Target, a fibronectin type-III domain of the human collagen alpha-1(XX) chain: ASGLLRLAVLPEDRLQMKWRESEGSGLGYLVQVKPMAGDSEQEVILTTKTPKATVGGLSPSKGYTLQIFELTGSGRFLLARREFVIEDLKSS

Starting binder, a 116-residue nanobody (VHH): QLQLVESGGGLVQAGGSLRLSCTASGSTSDMGWFRQGPGKEREFVAVIFSGGSSTYYVDSVKGRFTISRDNAKNTLYLQMNSLKSEDTAVYYCAAQGGGHQQFSYWGKGTRVTVSS

Co-folded model of the target and the binder:
């Protein structure tokens, strides 16, 4: 059940993310969006119990690394990692 | 806008305890603690999910730290027991709120120094 990460760009360059629900007894998810290069820009972080999320405040021309973790009693586990630029997603 | 104010940091000997508090100026959903040690990137420590019962901790603090909150007081707590020198950091409170899913609200931090 790995890797079914879907990304879409909503109005105002908001990033919508959907992924496959984990089948374990997970506690939720941690989503991190970090700038890829050279910039002291703040990362964007959220937690959620559902396998979907929306974030705003990203620059459309900058590169980011998205990481999604499942949070469990035995630790956190990477579910997905994707590098992206909002403008590239809009042109697909 | 939602404001978060941390308190409770200080100097403590290894093996000691501290309790951090974070008061929010309005309603919040998920809340968490992060920390930044000397020369390190800020790291996740613990989260308490909205609804009040589910929590998650990074492995290095499990069994020693307890996150909790009092929704009537809009206050988040971190009870830190059995402190170690590697727990030395600025601790930040963070919250989701205002209809946003992301942690958009951050305190200015409270410093914890653990001496041997």
């Amino acid at each position: 059940a790995s890797g079914l990460l879907r990304l879409a760009v909503l109005p105002e360059d908001r990033l919508q993310m959907k992924w496959r629900e984990s089948e374990g007894s997970g506690l939720g998810y941690l989503v991190q969006v970090k700038p890829m290069a050279g910039d002291s820009e703040q990362e964007v972080i959220l937690t959620t119990k559902t396998p979907k999320a929306t974030v705003g405040g990203l620059s459309p021309s900058k590169g980011y690394t998205l990481q999604i973790f499942e949070l469990t009693g035995s630790g956190r586990f990477l579910l997905a990692r994707r590098e992206f630029v909002i403008e590239d997603l809009k042109s697909s | 806008q939602l404001q978060l104010v941390e308190s409770g940091g200080g100097l403590v000997q290894a093996g000691g305890s501290l309790r951090l508090s974070c008061t929010a100026s309005g309603s919040t959903s998920d809340m968490g603690w992060f920390r930044q040690g000397p020369g390190k990137e800020r790291e996740f420590v613990a989260v308490i999910f909205s609804g009040g019962s589910s929590t998650y901790y990074v492995d290095s603090v499990k069994g020693r730290f307890t996150i909790s909150r009092d929704n009537a007081k809009n206050t988040l707590y971190l009870q830190m027991n059995s402190l170690k020198s590697e727990d030395t950091a600025v601790y930040y409170c963070a919250a989701q709120g205002g209809g946003h899913q992301q942690f958009s609200y951050w305190g200015k931090g409270t410093r914890v120094t653990v001496s041997s």

The site is mostly beta strand. Along target residues 44 to 48, the binder's F103 pairs backbone to backbone with I45, while its D30 and Q96 hydrogen-bond to T47. Nearby, binder F49 and Y56 lie against a patch that includes target L27, K49 and L71. Numbering is sequential along each chain and follows no antibody scheme. Nothing here was measured: all structures and outcomes are computed predictions. Each step mutates the best design so far, called the parent.

Step 1 changes S to G at position 29, and the variant ranks higher. Neither residue makes a lasting contact with the target. Elsewhere, binder Q101 gains a backbone hydrogen bond with target T47 and engages T48, while binder Q102 leaves target V55 and G56, and binder F49 leaves T47. Glycine may let the loops settle differently, an indirect effect. G29 is carried forward.

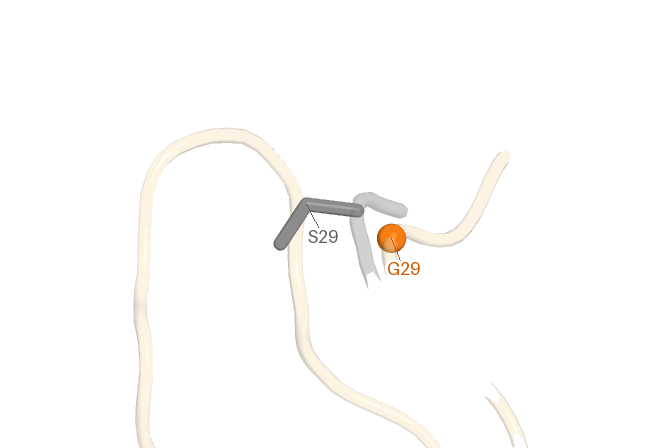
S to G at binder position 29, with the old side chain gray and the new residue orange; target residues, blue in close-ups, are too distant to appear here. The close-ups each come from a single predicted structure, whose polar contacts are dashed; only those that persist from model to model count as bonds in the text.

Step 2, F to L at position 49, is predicted to be strongly deleterious. In the parent, the ring rests against target L27 and K49. With leucine, the binder cannot be placed reliably, so there are no new contacts to compare. Leucine is hydrophobic too, which suggests that the size or flat shape of the ring matters.

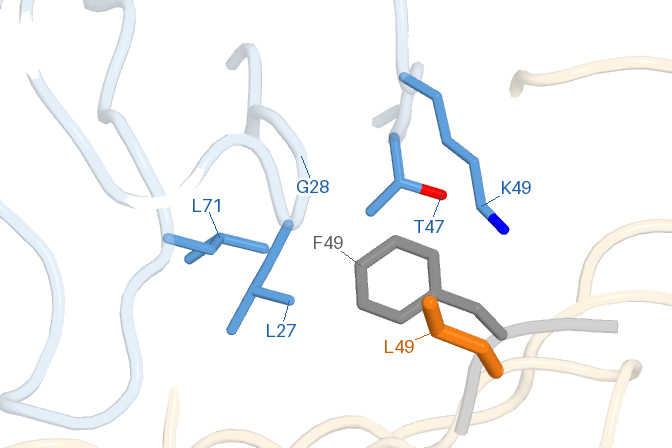
F to L at binder position 49, with target L27, G28, T47, K49 and L71.

Step 3 combines F to R at position 49 with S to D at position 54, and ranks much lower. The arginine still touches target K49 but trades packing on L27 for a hydrogen bond to its backbone. The aspartate loses the serine's bond to target K49 and forms no steady salt bridge in its place. Binder Y56 also loses its hold on target G75 and the R76 backbone. Either mutation could be responsible.

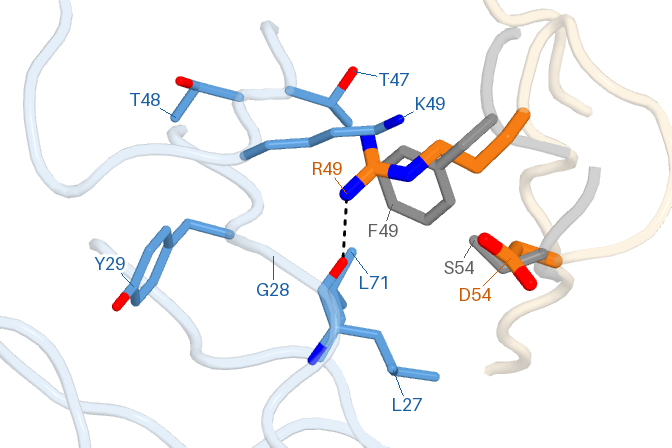
F to R at binder position 49 and S to D at 54, near target L27, T47, K49 and L71.

In step 4, V to Y at position 47 comes with Y to N at position 56, and the pair falls far below the parent. The valine only grazes target L71, whereas binder Y56 covers target L27, L71, G75 and R76 and bonds to the R76 backbone. No dependable complex emerges for the variant. Asparagine may be too small for that surface, or the new tyrosine may crowd it.

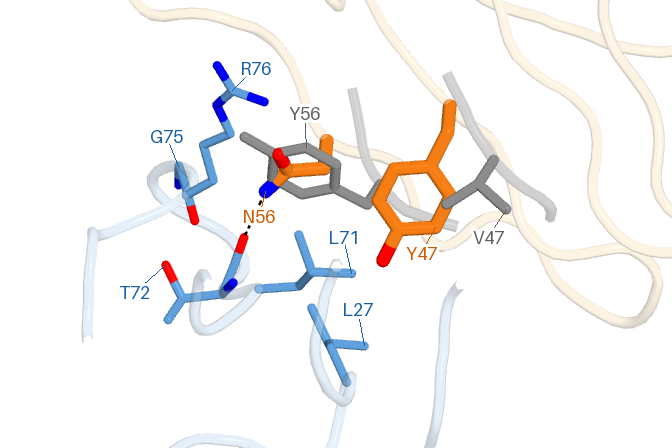
Y to N at binder position 56 and V to Y at 47, with target L27, L71, T72, G75 and R76.

Step 5 is F to Y at position 49, which is predicted to be deleterious. The ring stays against target K49 and reaches T47, but a hydrogen bond to the L27 backbone replaces packing on L27. Binder Q96 and Q101 both lose their hydrogen bonds to target T47. Accommodating the hydroxyl seems to shift the binder, so one new bond comes at the expense of existing ones.

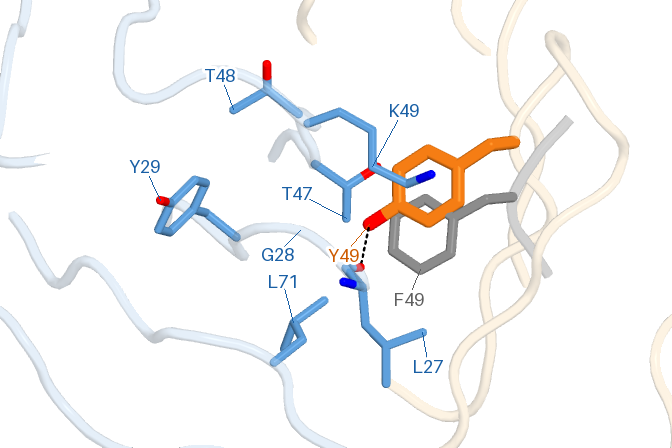
F to Y at binder position 49, among target residues including L27, T47, T48 and K49.

Step 6, Q to F at position 102, ranks far lower. The phenylalanine keeps the glutamine's contact with target V44 and adds L46, which looks attractive in isolation. Next door, however, binder Q101 loses its contacts with target L46 and T48. The ring may be gaining its place by displacing a useful neighbor.

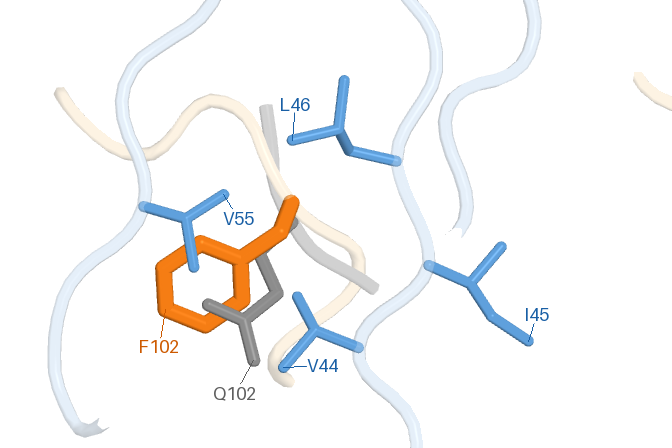
Q to F at binder position 102, beside target V44, I45, L46 and V55.

Step 7 makes two mutations, S to G at position 53 and F to Y at position 103, which together are predicted to be beneficial. Position 53 has no persistent target contact before or after. Binder Y103 preserves the backbone pairing with target I45 and the packing along I45, L46 and T47, and adds a hydrogen bond to T47. Binder Q102 also picks up target L46. A hydroxyl that finds a partner without disturbing the ring is a plausible explanation, but the glycine could contribute through loop shape. Both mutations join G29 in the new parent.

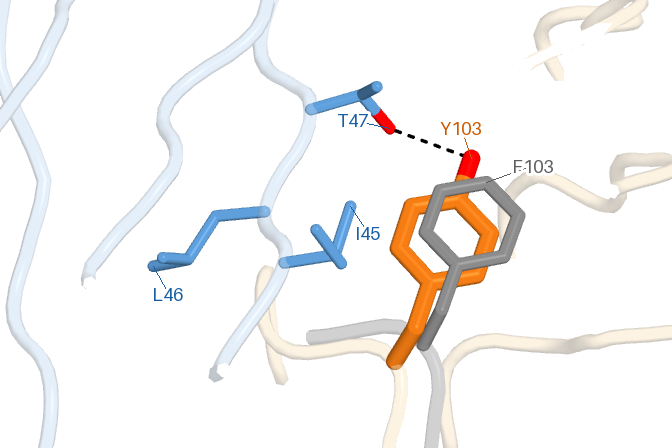
F to Y at binder position 103, alongside target I45, L46 and T47.

Step 8 pairs Y to L at position 56 with Y to G at position 103, and the ranking drops sharply. One ring is taken from the target's L27/L71 patch and the other from its I45 to T47 strand, and the prediction no longer settles on a binding arrangement. Glycine could still pair through its backbone in principle, but it has no side chain to lay along the strand. The two losses cannot be separated here.

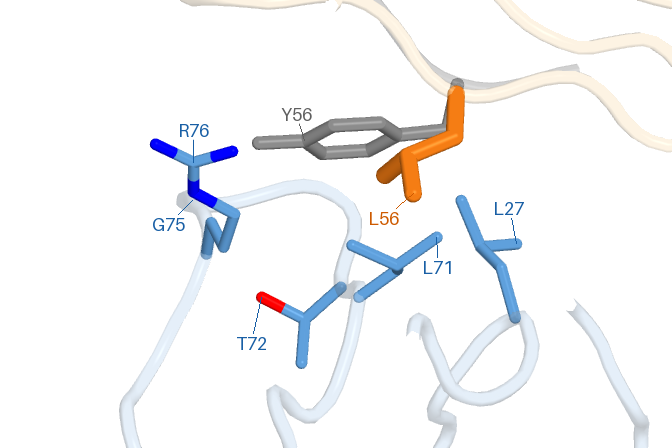
Y to L at binder position 56, overlaid on the parent's pose, with target L27, L71, T72, G75 and R76.

Step 9, D to K at position 30 plus Y to Q at position 56, is predicted to be highly deleterious. In the parent, D30 hydrogen-bonds to target T47. Lysine cannot accept a hydrogen bond as aspartate can, and glutamine lacks the broad face that tyrosine presents to target L27 and L71. Both explanations are tentative, because the variant's placement is too uncertain to read contacts from.

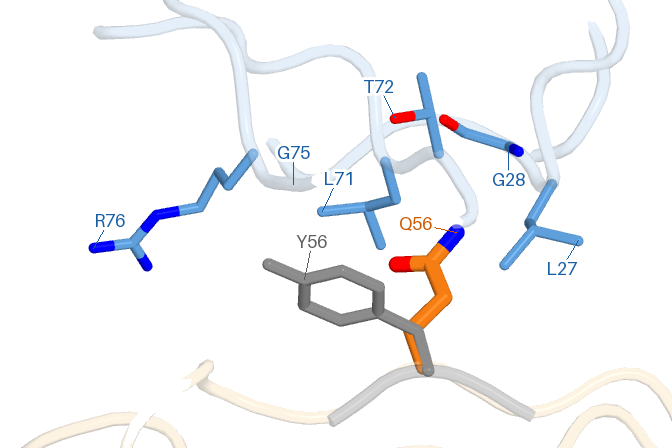
Y to Q at binder position 56, superimposed on the parent's pose near target L27, L71, G75 and R76.

Step 10 applies Q to F at position 102 to the current parent, where it ranks much lower. The ring keeps target V44 and L46 and extends to T54 and V55, while binder Q101 loses its hydrogen bond to the target T54 backbone. As in step 6, wider hydrophobic contact at 102 coincides with a lost polar contact at 101.

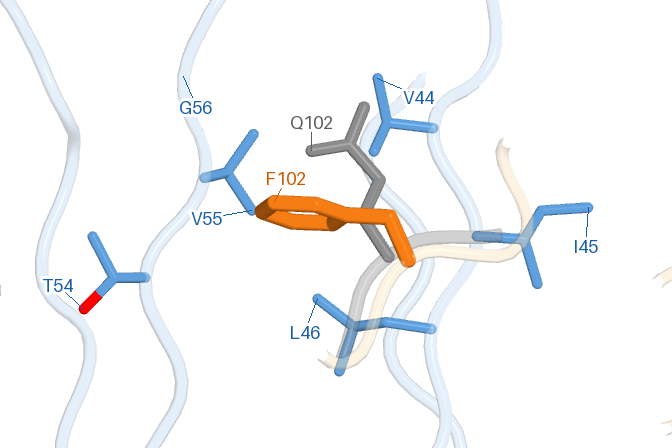
Q to F at binder position 102, with target V44, L46, T54 and V55 among the residues shown.

Step 11 brings together F to Y at position 49 and T to V at position 55, with a strongly deleterious predicted effect. Either residue at 55 only brushes target L27. The tyrosine again bonds to the target L27 backbone, and its packing moves from L27, G28 and L71 toward T47 and T48. Binder D30 loses its bond to target T47, and binder Y56 its bond to R76. The resemblance to step 5 points to the tyrosine, though the valine may add to the cost.

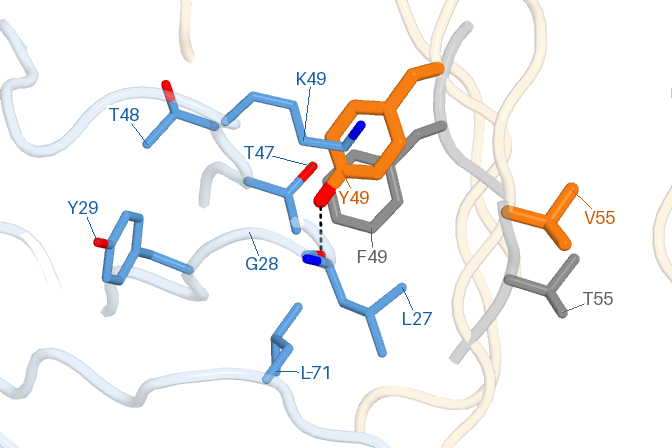
F to Y at binder position 49 and T to V at 55, near target L27, G28, T47, K49 and L71.

Step 12, Q to E at position 102, is predicted to be roughly neutral. Glutamate holds on to target V44 and lets go of L46, with no other contact changes. It has nearly the shape of glutamine and a similarly polar tip, and its charge appears to be tolerated. The parent keeps Q102.

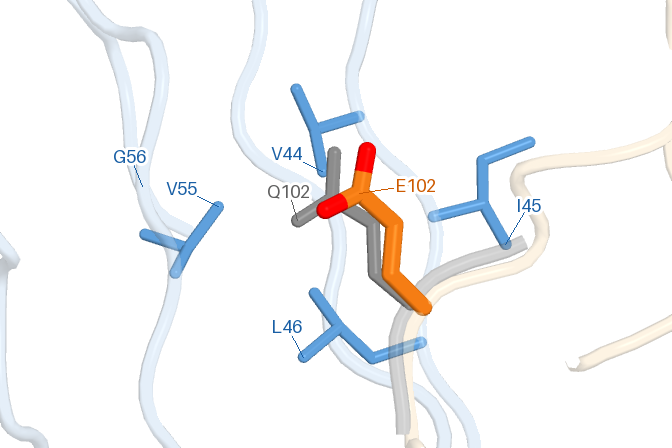
Q to E at binder position 102, with target V44, I45, L46, V55 and G56.

With Y to I at position 56, step 13 ranks far below the parent. Isoleucine still meets target L27 and L71 and touches T72, but the contacts with G75 and R76 disappear, including the backbone hydrogen bond. Binder S54 and Q101 also lose bonds to target K49 and T54, respectively. This mutation isolates position 56 and suggests that covering the two leucines is not enough without tyrosine's reach and hydrogen bonding.

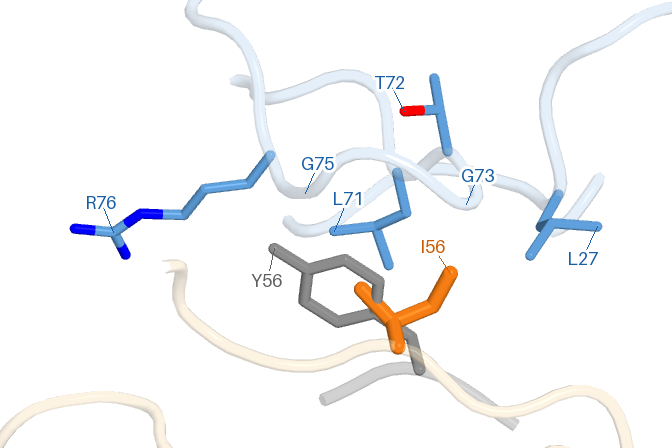
Y to I at binder position 56, beside target L27, L71, T72, G73, G75 and R76.

Step 14 changes F to M at position 49 and Y to F at position 103, a combination predicted to be very deleterious. Methionine makes only glancing contact with target G28 and L71, and the packing on L27 and K49 is gone. Binder F103 keeps its strand contacts except for the hydrogen bond to target T47, while binder S54 and Y56 lose their bonds to target K49 and R76. Since earlier parents carry F103, methionine is the likelier main cause, although it is not tested alone.

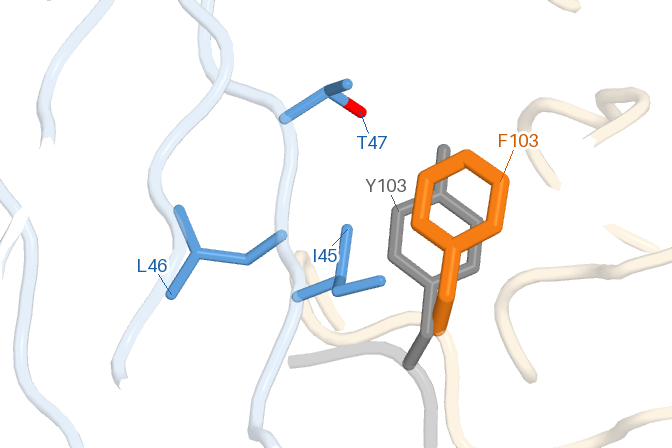
Y to F at binder position 103, next to target I45, L46 and T47.

In step 15, Y to D at position 56 and Y to G at position 103 send the design much lower in the ranking. As in step 8, both rings are removed and no trustworthy docking results. A short, charged aspartate is probably a poor match for target L27 and L71, and glycine offers no side chain to cover I45 through T47.

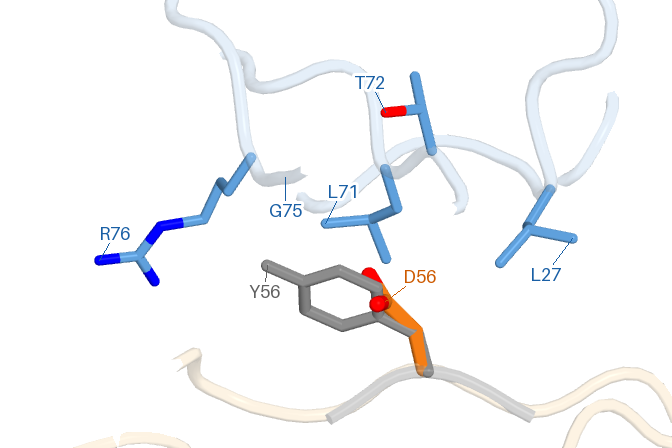
Y to D at binder position 56, placed on the parent's pose, with target L27, L71, T72, G75 and R76.

Step 16 is Q to M at position 102, and it is predicted to be strongly deleterious. Methionine retains target V44 and loses L46, just as the neutral glutamate does, so the contacts do not explain the drop. Taken with the phenylalanine results, it hints that this position prefers a polar end group.

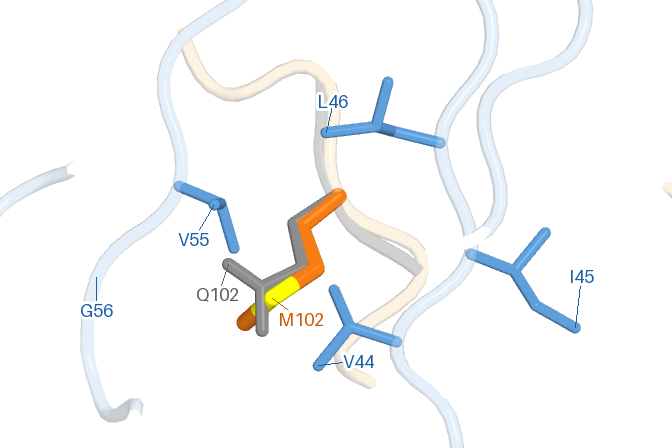
Q to M at binder position 102, near target V44, I45, L46, V55 and G56.

Step 17, F to Q at position 49, ranks much lower. Glutamine bonds to the target L27 backbone but gives up the ring's packing against L27, G28, K49 and L71. Binder D30 and S54 lose their hydrogen bonds to target T47 and K49 as well. The new polar contact apparently cannot stand in for the aromatic surface.

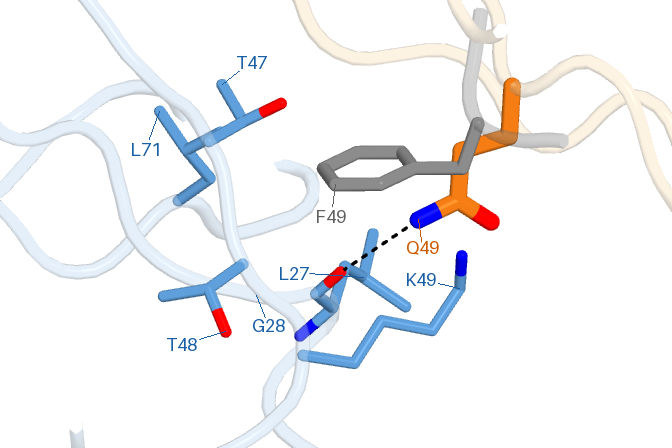
F to Q at binder position 49, with target L27, G28, T47, T48, K49 and L71.

The best design overall is the one from step 7, carrying S to G at position 29, S to G at position 53 and F to Y at position 103. It ranks far higher than the start, and its interface is predicted with moderate confidence.

Its sequence: QLQLVESGGGLVQAGGSLRLSCTASGSTGDMGWFRQGPGKEREFVAVIFSGGGSTYYVDSVKGRFTISRDNAKNTLYLQMNSLKSEDTAVYYCAAQGGGHQQYSYWGKGTRVTVSS

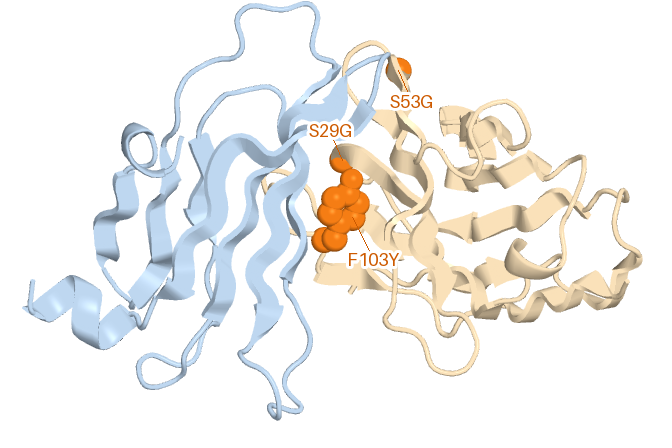
The whole final complex, with the target pale blue, the binder pale orange and the side chains that differ from the start as orange spheres.

For this target, the predictions favor a binder that follows the I45 to T48 strand with both packing and hydrogen bonds. Binder Y103 and Q101 pair with the backbone of target I45 and T47, respectively. Binder F34 and W106 cover I45, and binder D30, Q96 and Y103 all bond to T47. Position 103 appears to suit an aromatic ring, and the best design has tyrosine there together with glycine at 53. Glycine at 29 is favored over serine despite making no steady contact. Binder E41 adds a salt bridge to target K34, though its contribution is untested.

On the target's L27/L71 patch, the predictions favor two particular rings. Binder position 49 does best with phenylalanine: leucine and glutamine rank far lower, and even tyrosine carries a cost. Position 56 does best with tyrosine, which spans the leucines and reaches the backbone of target R76. Back at binder position 102, a polar glutamine or glutamate is preferred to phenylalanine or methionine, even though the neighboring target residues are hydrophobic.

The changes to avoid, on these predictions, are removing the rings at 49 and 56, making 102 hydrophobic, and gaining a local contact at the expense of the hydrogen bonds around it.